# Editing a nanobody against a subtilisin inhibitor domain

Target, the Inhibitor I9 domain of subtilisin-like protease 9 from *Arthroderma otae*: SYIVVMKGAVTEAEFKDHQVWASRIHRRSKRDGAADGLDGLKTTFDFQGFKAYCGTFDKESIERITRSSDVDYVEADRVVKM

Starting binder, a 126-residue nanobody: EVQLQASGGGLVQAGGSLRLSCAASGRISRILVMAWFRQAPGKEREFVTAINWGRGTTSYTDSVKGRFTISRDNAKNTVYLEMNSLKPEDTAVYYCATVVLLIDPRTGDFVSPLYWGQGTQVTVSS

Co-folded model of the target and the binder:
């Protein structure tokens, strides 16, 4: 799984456009068979201007997402269950 | 659960300084943001400052810029607030807050709950 953190200057509208774009990348990978068993974008977060999302993406898809000019950084993460 | 323990409050004269700390404990896998809010008597709780846990990017409400500094110690899951040039208007209960990333074990979905500490009193006398 990955956490994608947006740059501080990214607006709400730009964040929504990015989410649509990232979801389309995942759907294409899933159609091609590279993302079997993966869900793509799952959860978004916006707190006092800090915008991020998390999801499950194949390696090629996350590499494309990381190159987006709206993305500050991406972390691969082990998330603790509740 | 995540627990937040804030400390460092007290009474100080205007122009003085205080340093608050807030330590997070419990089931913590990934902190996304830690923040300070404050609530003065008779007012709503207001945002003061936050720090992004990954890169350490900070934000501040306008009334504290240049006077307050947020920092973190990743190894201790602790955030600090250095408060300088304090004014009577800064008098409030200061609360730390955190947004963490968890997996709901029932659904397997990611969730990002917000947790609050109990607060610490800061009083600035003229």
């Amino acid at each position: 799984s990955y956490i994608v953190v947006m740059k501080g200057a990214v607006t709400e509208a730009e964040f929504k456009d990015h989410q649509v774009w990232a979801s389309r990348i995942h759907r294409r990978s899933k159609r091609d068979g590279a993302a079997d068993g993966l869900d793509g974008l799952k959860t978004t977060f916006d707190f006092q201007g800090f915008k991020a999302y998390c999801g499950t993406f194949d390696k090629e898809s996350i590499e494309r997402i990381t190159r987006s000019s709206d993305v500050d950084y991406v972390e691969a993460d082990r998330v603790v269950k509740m | 659960e995540v627990q937040l323990q804030a400390s460092g409050g007290g009474l100080v004269q205007a122009g003085g300084s205080l340093r608050l700390s807030c330590a997070a404990s419990g089931r913590i896998s990934r902190i996304l943001v830690m923040a300070w809010f404050r609530q003065a008597p008779g007012k709503e709780r207001e945002f003061v400052t936050a720090i992004n846990w990954g890169r350490g990017t900070t934000s501040y409400t306008d009334s504290v810029k240049g006077r307050f500094t947020i920092s973190r110690d990743n190894a201790k899951n602790t955030v600090y607030l250095e408060m300088n040039s304090l004014k009577p208007e800064d008098t409030a209960v200061y609360y730390c807050a955190t947004v963490v990333l968890l997996i709901d074990p029932r659904t397997g979905d990611f969730v990002s709950p917000l947790y609050w500490g109990q607060g610490t009193q800061v009083t600035v006398s003229s």

The site spans target strands bearing Ile3, Phe45, Phe47, Phe50, Cys54 and Tyr73, the acidic residues Asp72 and Glu75, and a tail ending at Met82. All three of the binder's CDR loops reach it. Residues are numbered sequentially along each chain, not by an antibody scheme.

Every structure and outcome here is a computer prediction, with no laboratory measurement behind it. Each step edits the binder and is compared with the reference, the best design so far.

## Step 1: Pro105→Ala

Pro105 in CDR3 rests against the target's Met82. What happens when alanine replaces it?

Predicted affinity is about unchanged, and the reference stays. Alanine only grazes Met82, and the binder's Val33 and Val99 lose touch with target Phe45. The proline contact seems to contribute little.

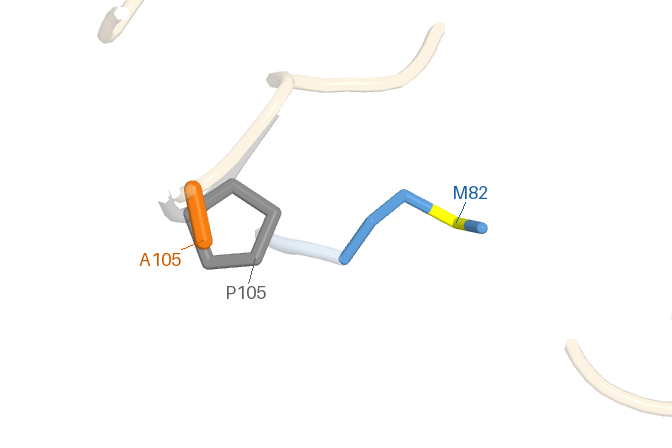
Pro105→Ala beside target Met82, with the old side chain gray, the new one orange and target residues blue. In every panel, a dashed line is a polar contact in that particular model; only those that persist from model to model count as bonds in the text.

## Step 2: Ile28→Pro

Ile28 in CDR1 has no lasting contact with the target. Does proline here make a difference?

The variant scores level with the reference and is set aside. Pro28 just brushes target Val80, so the position probably lies too far out to matter much.

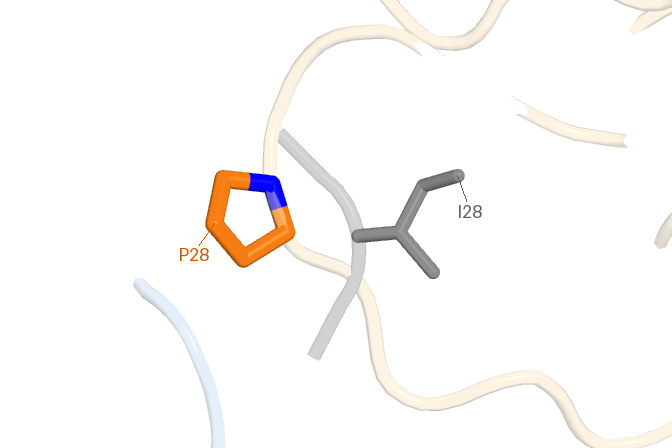
Ile28→Pro, with no target residue near enough to be drawn.

## Step 3: Gly54→Pro

The backbone of Gly54 in CDR2 hydrogen-bonds to target Tyr73. How does proline fare here?

Predicted affinity falls, and the edit is dropped. The binder can no longer be placed reliably. Proline has no amide hydrogen and restricts backbone angles, so it may prevent the shape this loop needs.

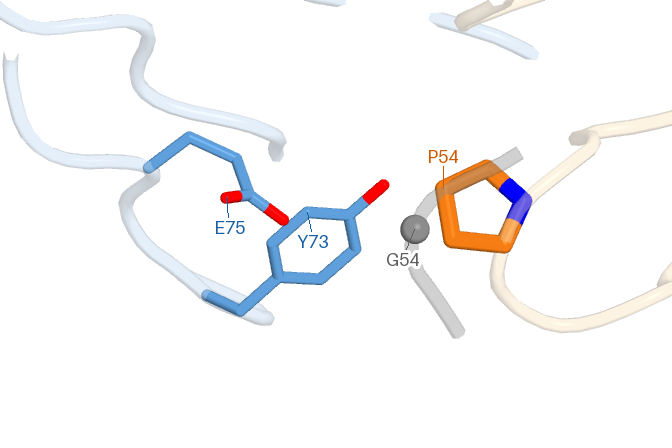
Gly54→Pro with target Tyr73 and Glu75.

## Step 4: Arg55→Leu

Arg55 in CDR2 forms a salt bridge with target Asp72, hydrogen-bonds to its backbone and lies against Tyr73. What does leucine do in its place?

Computed binding goes down, so arginine stays. The variant's position on the target is uncertain. Leucine offers neither charge nor side-chain hydrogen bonds, which probably costs the loop its anchor at Asp72.

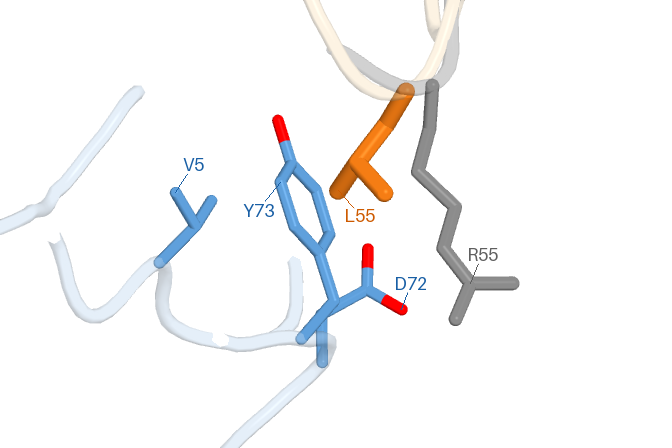
Arg55→Leu laid onto the earlier design's pose, with target Val5, Asp72 and Tyr73.

## Step 5: Ser112→Pro

Ser112 in CDR3 skims the target's Thr43, Thr44 and Phe45. What follows from a proline here?

The variant scores below the reference and is discarded. No dependable binding arrangement emerges. Serine's faint contacts hardly explain this, and a distorted CDR3 backbone is a likelier cause.

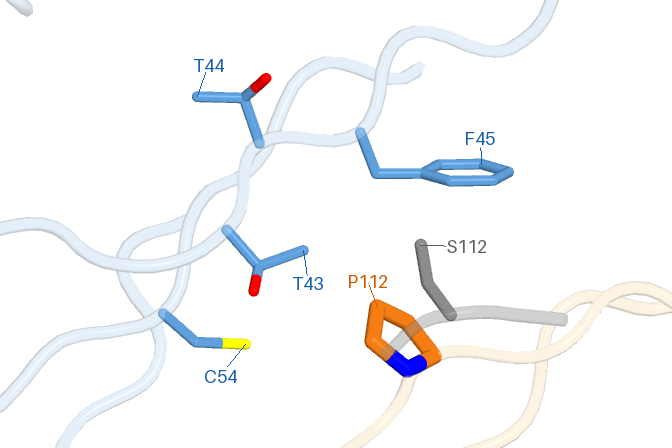
Ser112→Pro with target Thr43, Thr44, Phe45 and Cys54.

## Step 6: Leu102→Tyr

Leu102 in CDR3 leans on target Met82. How does tyrosine compare?

Predicted affinity rises, making this the new reference. Tyr102 touches both Val80 and Met82 of the target, and its broad ring plausibly covers more of the tail in this pose. The gain comes even though the binder's Gly54 loses its hydrogen bond to Tyr73.

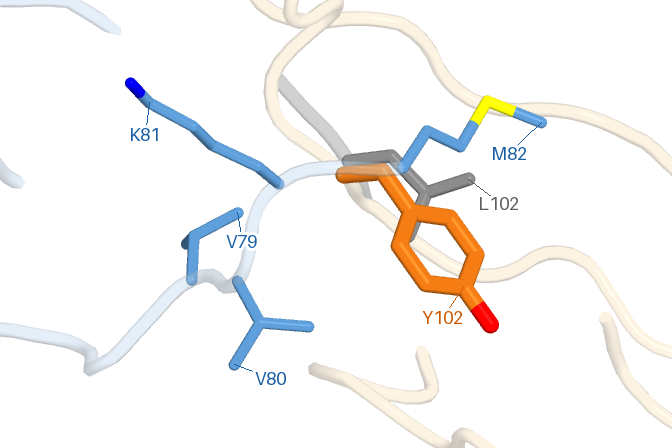
Leu102→Tyr with target Val79, Val80, Lys81 and Met82.

## Step 7: Phe110→Trp

Phe110 in CDR3 sits among target Ser1, Lys42, Cys54, Gly55 and Val79, with its backbone hydrogen-bonded to Thr43. What does a larger ring change?

Computed binding holds steady, and phenylalanine is retained. Trp110 adds packing against target Thr43 and Thr56, but the backbone bond disappears, as does the salt bridge from binder Asp109 to target Lys42. Gains and losses may cancel.

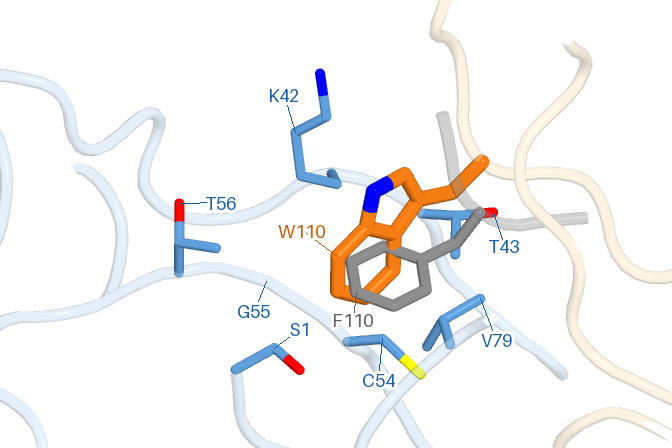
Phe110→Trp with target Ser1, Lys42, Thr43, Cys54, Gly55, Thr56 and Val79.

## Step 8: Val33→Ala/Phe110→Tyr

Val33 in CDR1 contacts target Phe45 and Phe47, while Phe110 lies by Cys54 and Val79. What comes of shrinking one and adding a hydroxyl to the other?

The modelled interface deteriorates, and neither edit is kept. Ala33 touches target Phe50 instead. Tyr110 hydrogen-bonds to target Ser1 but gives up Gly55, Val79 and the backbone bond to Thr43. Poorer nonpolar packing at either position could be responsible.

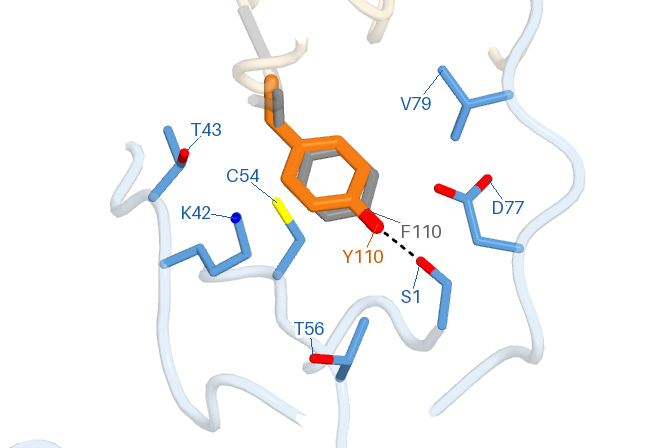
The Phe110→Tyr edit with target Ser1, Lys42, Thr43, Cys54, Thr56, Asp77 and Val79.

## Step 9: Tyr102→Asp/Phe110→Gln

Tyr102 covers target Val80 and Met82, and Phe110 meets the patch around Cys54. How do two polar replacements perform?

Predicted affinity falls sharply, and the pair is rejected. The binder has no trustworthy placement. Aspartate and glutamine are costly to strip of water and probably suit these nonpolar contacts poorly, though their shares of the loss cannot be separated.

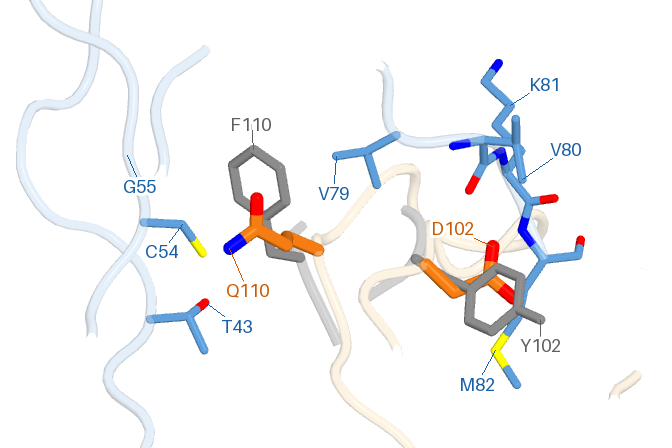
Tyr102→Asp/Phe110→Gln laid onto the earlier design's pose, with target Thr43, Cys54, Gly55 and Val79 through Met82.

## Step 10: Ile51→Val/Ser59→Arg

In CDR2, Ile51 makes no persistent target contact and Ser59 only grazes target Gln48. What do valine and arginine bring?

The pair is expected to enhance affinity and becomes the reference. Arg59 stretches along target Gln48, Gly49 and Phe50 and hydrogen-bonds to the Gln48 backbone, while Val51 merely brushes Phe50. Arginine's reach looks the likelier cause, but neither edit is tested alone. Elsewhere, binder Gly54 regains its bond to Tyr73, and Tyr102 leaves Val80.

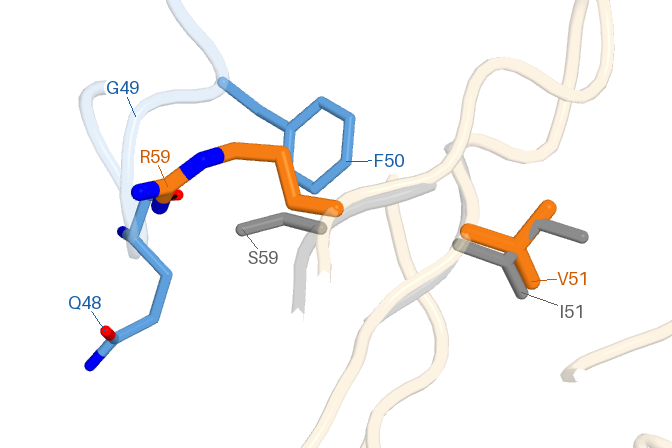
Ile51→Val/Ser59→Arg with target Gln48, Gly49 and Phe50.

## Step 11: Ile103→Val/Phe110→Leu

Ile103 in CDR3 touches target Val79 and Lys81 and pairs its backbone with those of Val80 and Met82. Phe110 contacts Lys42, Thr43, Cys54 and Val79. What if both become smaller?

Computed binding goes down, leaving the reference in place. Val103 touches only Val80, without the backbone pairing. Leu110 keeps just Cys54 and the hydrogen bond to Thr43. The binder's Arg27 and Ser29 also lose their bonds to the target's tail, suggesting that the smaller pair holds it less well.

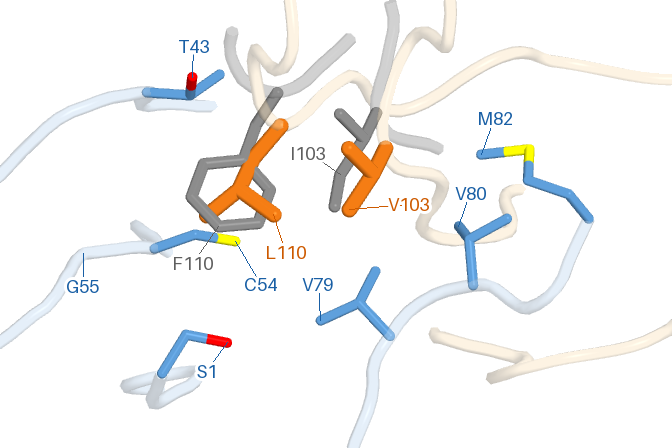
Ile103→Val/Phe110→Leu with target Ser1, Thr43, Cys54, Gly55, Val79, Val80 and Met82.

## Step 12: Arg27→Lys/Thr57→Met

Arg27 in CDR1 hydrogen-bonds to the backbone of target Lys81, and Thr57 in CDR2 touches Phe50. How do lysine and methionine compare?

Predicted affinity hardly moves, so the edits are not carried forward. Lys27 makes the same hydrogen bond, and Met57 keeps Phe50 while reaching target Gly8. Each apparently does much the same job as its predecessor.

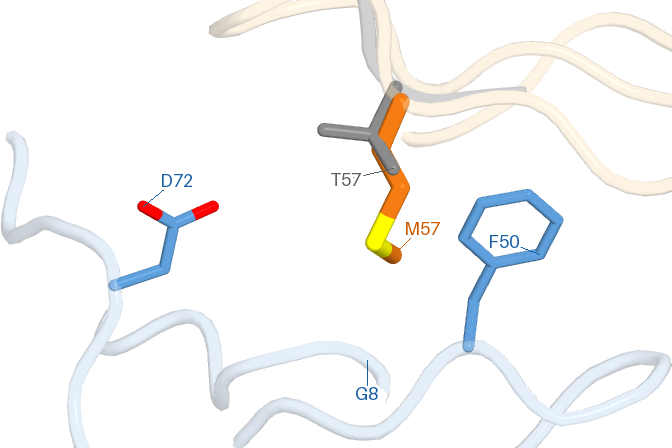
The Thr57→Met edit with target Gly8, Phe50 and Asp72.

## Step 13: Arg59→Tyr/Leu101→Tyr

Arg59 bonds to the backbone of target Gln48, and Leu101 in CDR3 nestles against Ile3, Cys54 and Val79. What is the effect of tyrosine at both?

This pair is expected to reduce affinity and is dropped. Tyr59 keeps Gly49 and Phe50 but loses Gln48. Tyr101 keeps Ile3 and trades Cys54 and Val79 for Asp77, while CDR1 loses bonds to the target's tail. Either the missing arginine bond or a bulky, polar-tipped ring on a nonpolar patch could explain the result.

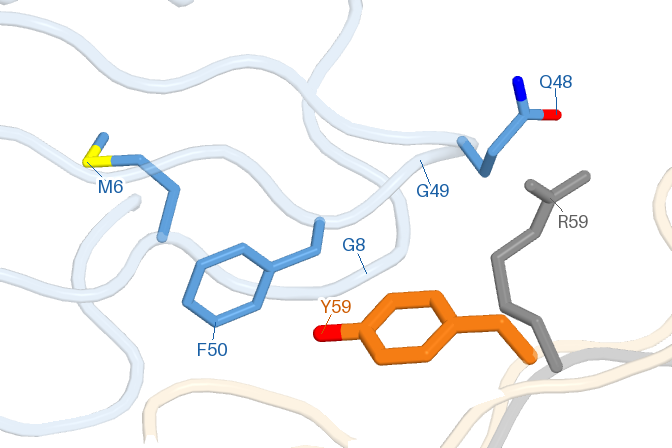
The Arg59→Tyr edit with target Met6, Gly8, Gln48, Gly49 and Phe50.

## Step 14: Thr57→Phe/Ile103→Met

Thr57 touches target Phe50, and Ile103 runs alongside Val79 through Met82. Where do phenylalanine and methionine leave the design?

It scores about even with the reference, which stands. Phe57 lies against target Asp72 instead of Phe50. Met103 loses Val79 but, unlike the valine in step 11, preserves the backbone pairing. That pairing may matter more than the exact side chain.

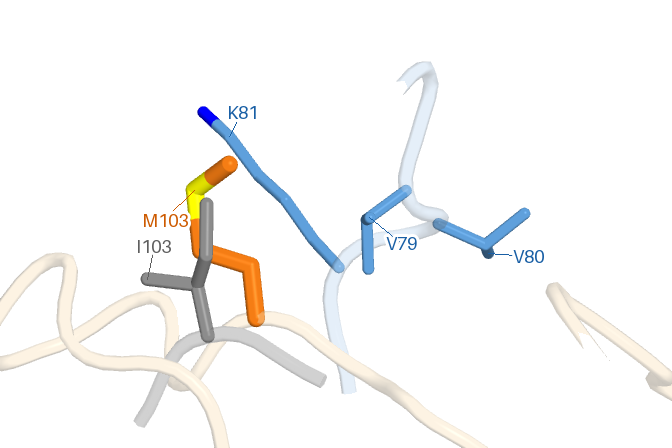
The Ile103→Met edit with target Val79, Val80 and Lys81.

## Step 15: Tyr102→Arg

Tyr102 now rests on target Met82 alone. How does a positive charge fare here?

Predicted affinity falls, and tyrosine stays. Arg102 makes only glancing contact with target Val79, and binder Arg27 and Ser29 lose their hold on the tail. Together with step 9, this suggests that the position prefers an uncharged side chain.

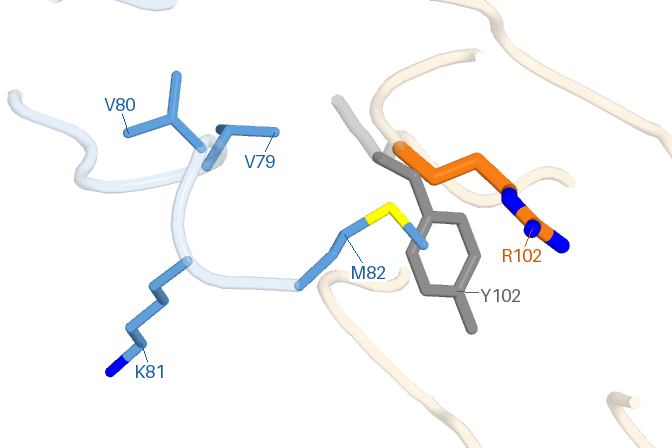
Tyr102→Arg with target Val79, Val80, Lys81 and Met82.

## Step 16: Leu32→Asp/Gly54→Arg

Leu32 in CDR1 contacts target Ile3 and Phe45, and the backbone of Gly54 bonds to Tyr73. What happens when both become charged?

The modelled interface improves, and this design takes over as the reference. The binder shifts on the target. Asp32 touches Phe50 and forms a salt bridge with target Arg78, while Arg54 lies against Tyr73 and forms another with Glu75. Binder Arg30 moves from Ile3 to Arg78.

Complementary charges plausibly outweigh the like-charge encounters of Asp32 with Glu75 and Arg30 with Arg78, though neither edit can be credited alone. The proline's trouble in step 3 now looks more like a matter of backbone than of size.

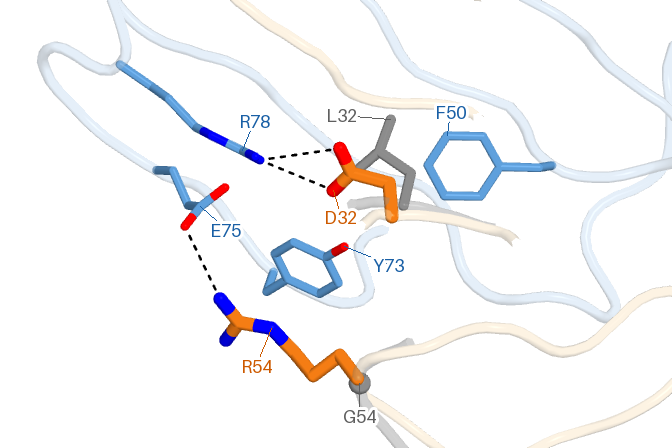
Leu32→Asp/Gly54→Arg, with the old binder laid onto the new pose, beside target Phe50, Tyr73, Glu75 and Arg78.

## Step 17: Tyr102→Leu

In the shifted pose, Tyr102 lies against target Arg78 and Val80. What does restoring the original leucine do?

Computed binding goes up, and the edit is adopted. Leu102 touches only Arg78, and the binder's Phe37 loses target Gln48, so the contacts do not explain the gain. The reversal of step 6 suggests that tyrosine's advantage depended on the earlier pose.

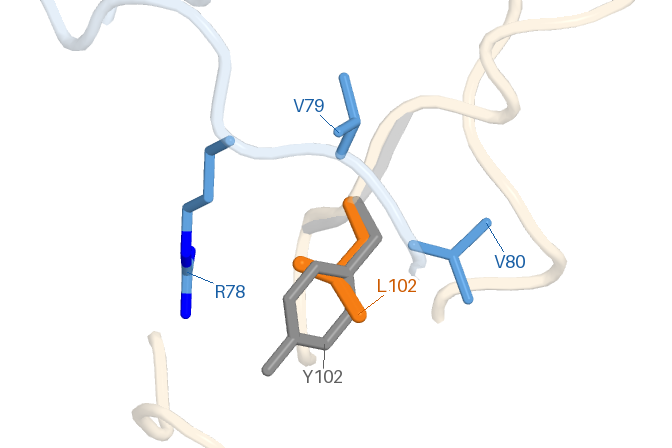
Tyr102→Leu with target Arg78, Val79 and Val80.

## What this target wants from a binder

The best design is the one from step 17: EVQLQASGGGLVQAGGSLRLSCAASGRISRIDVMAWFRQAPGKEREFVTAVNWRRGTTRYTDSVKGRFTISRDNAKNTVYLEMNSLKPEDTAVYYCATVVLLIDPRTGDFVSPLYWGQGTQVTVSS

It differs from the start by Leu32→Asp/Ile51→Val/Gly54→Arg/Ser59→Arg. It scores far above the starting design, and its interface is predicted with confidence.

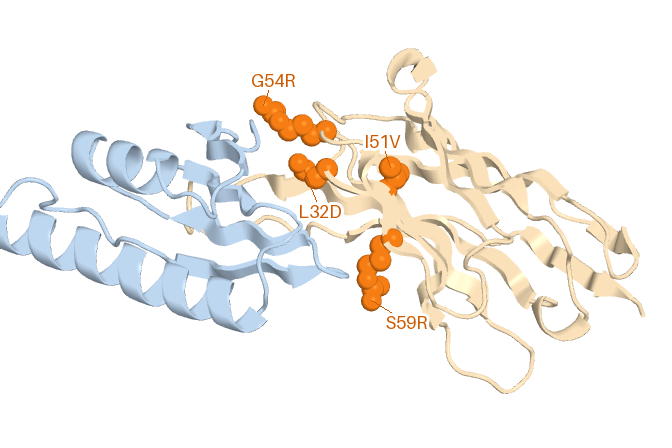
The whole final complex, with the target pale blue, the binder pale orange and side chains that differ from the start as orange spheres.

The predictions favor a nonpolar center. The binder's Val33, Val99 and Leu101, helped by Ala35, Phe37, Pro113 and Leu114, cover target Phe45, Phe47 and Phe50, although most of these are not tested individually. Binder position 110 appears to suit a large hydrophobic ring beside target Cys54, either phenylalanine or tryptophan. Position 103 suits isoleucine, or perhaps methionine, with its backbone paired to the target's tail, finally at Arg78 and Val80. Position 102 favors an uncharged residue, leucine in the final pose.

Around that center, the predictions favor matched charges and long polar side chains. Binder Arg55 pairs with target Asp72, Arg30 with Glu75 and Asp32 with Arg78. Binder Arg54 and Arg59 lie along target Tyr73 and Gln48.

They disfavor proline at binder positions 54 and 112, leucine in place of Arg55, and arginine at 102. They also disfavor the paired edits that shrink the residues at 33, 103 or 110, or add polarity at 101, 102 or 110. The changes tried at 27, 28, 57 and 105 offer little. Extra contacts do not by themselves raise predicted affinity, and a side chain chosen in one pose deserves another look when the binder moves.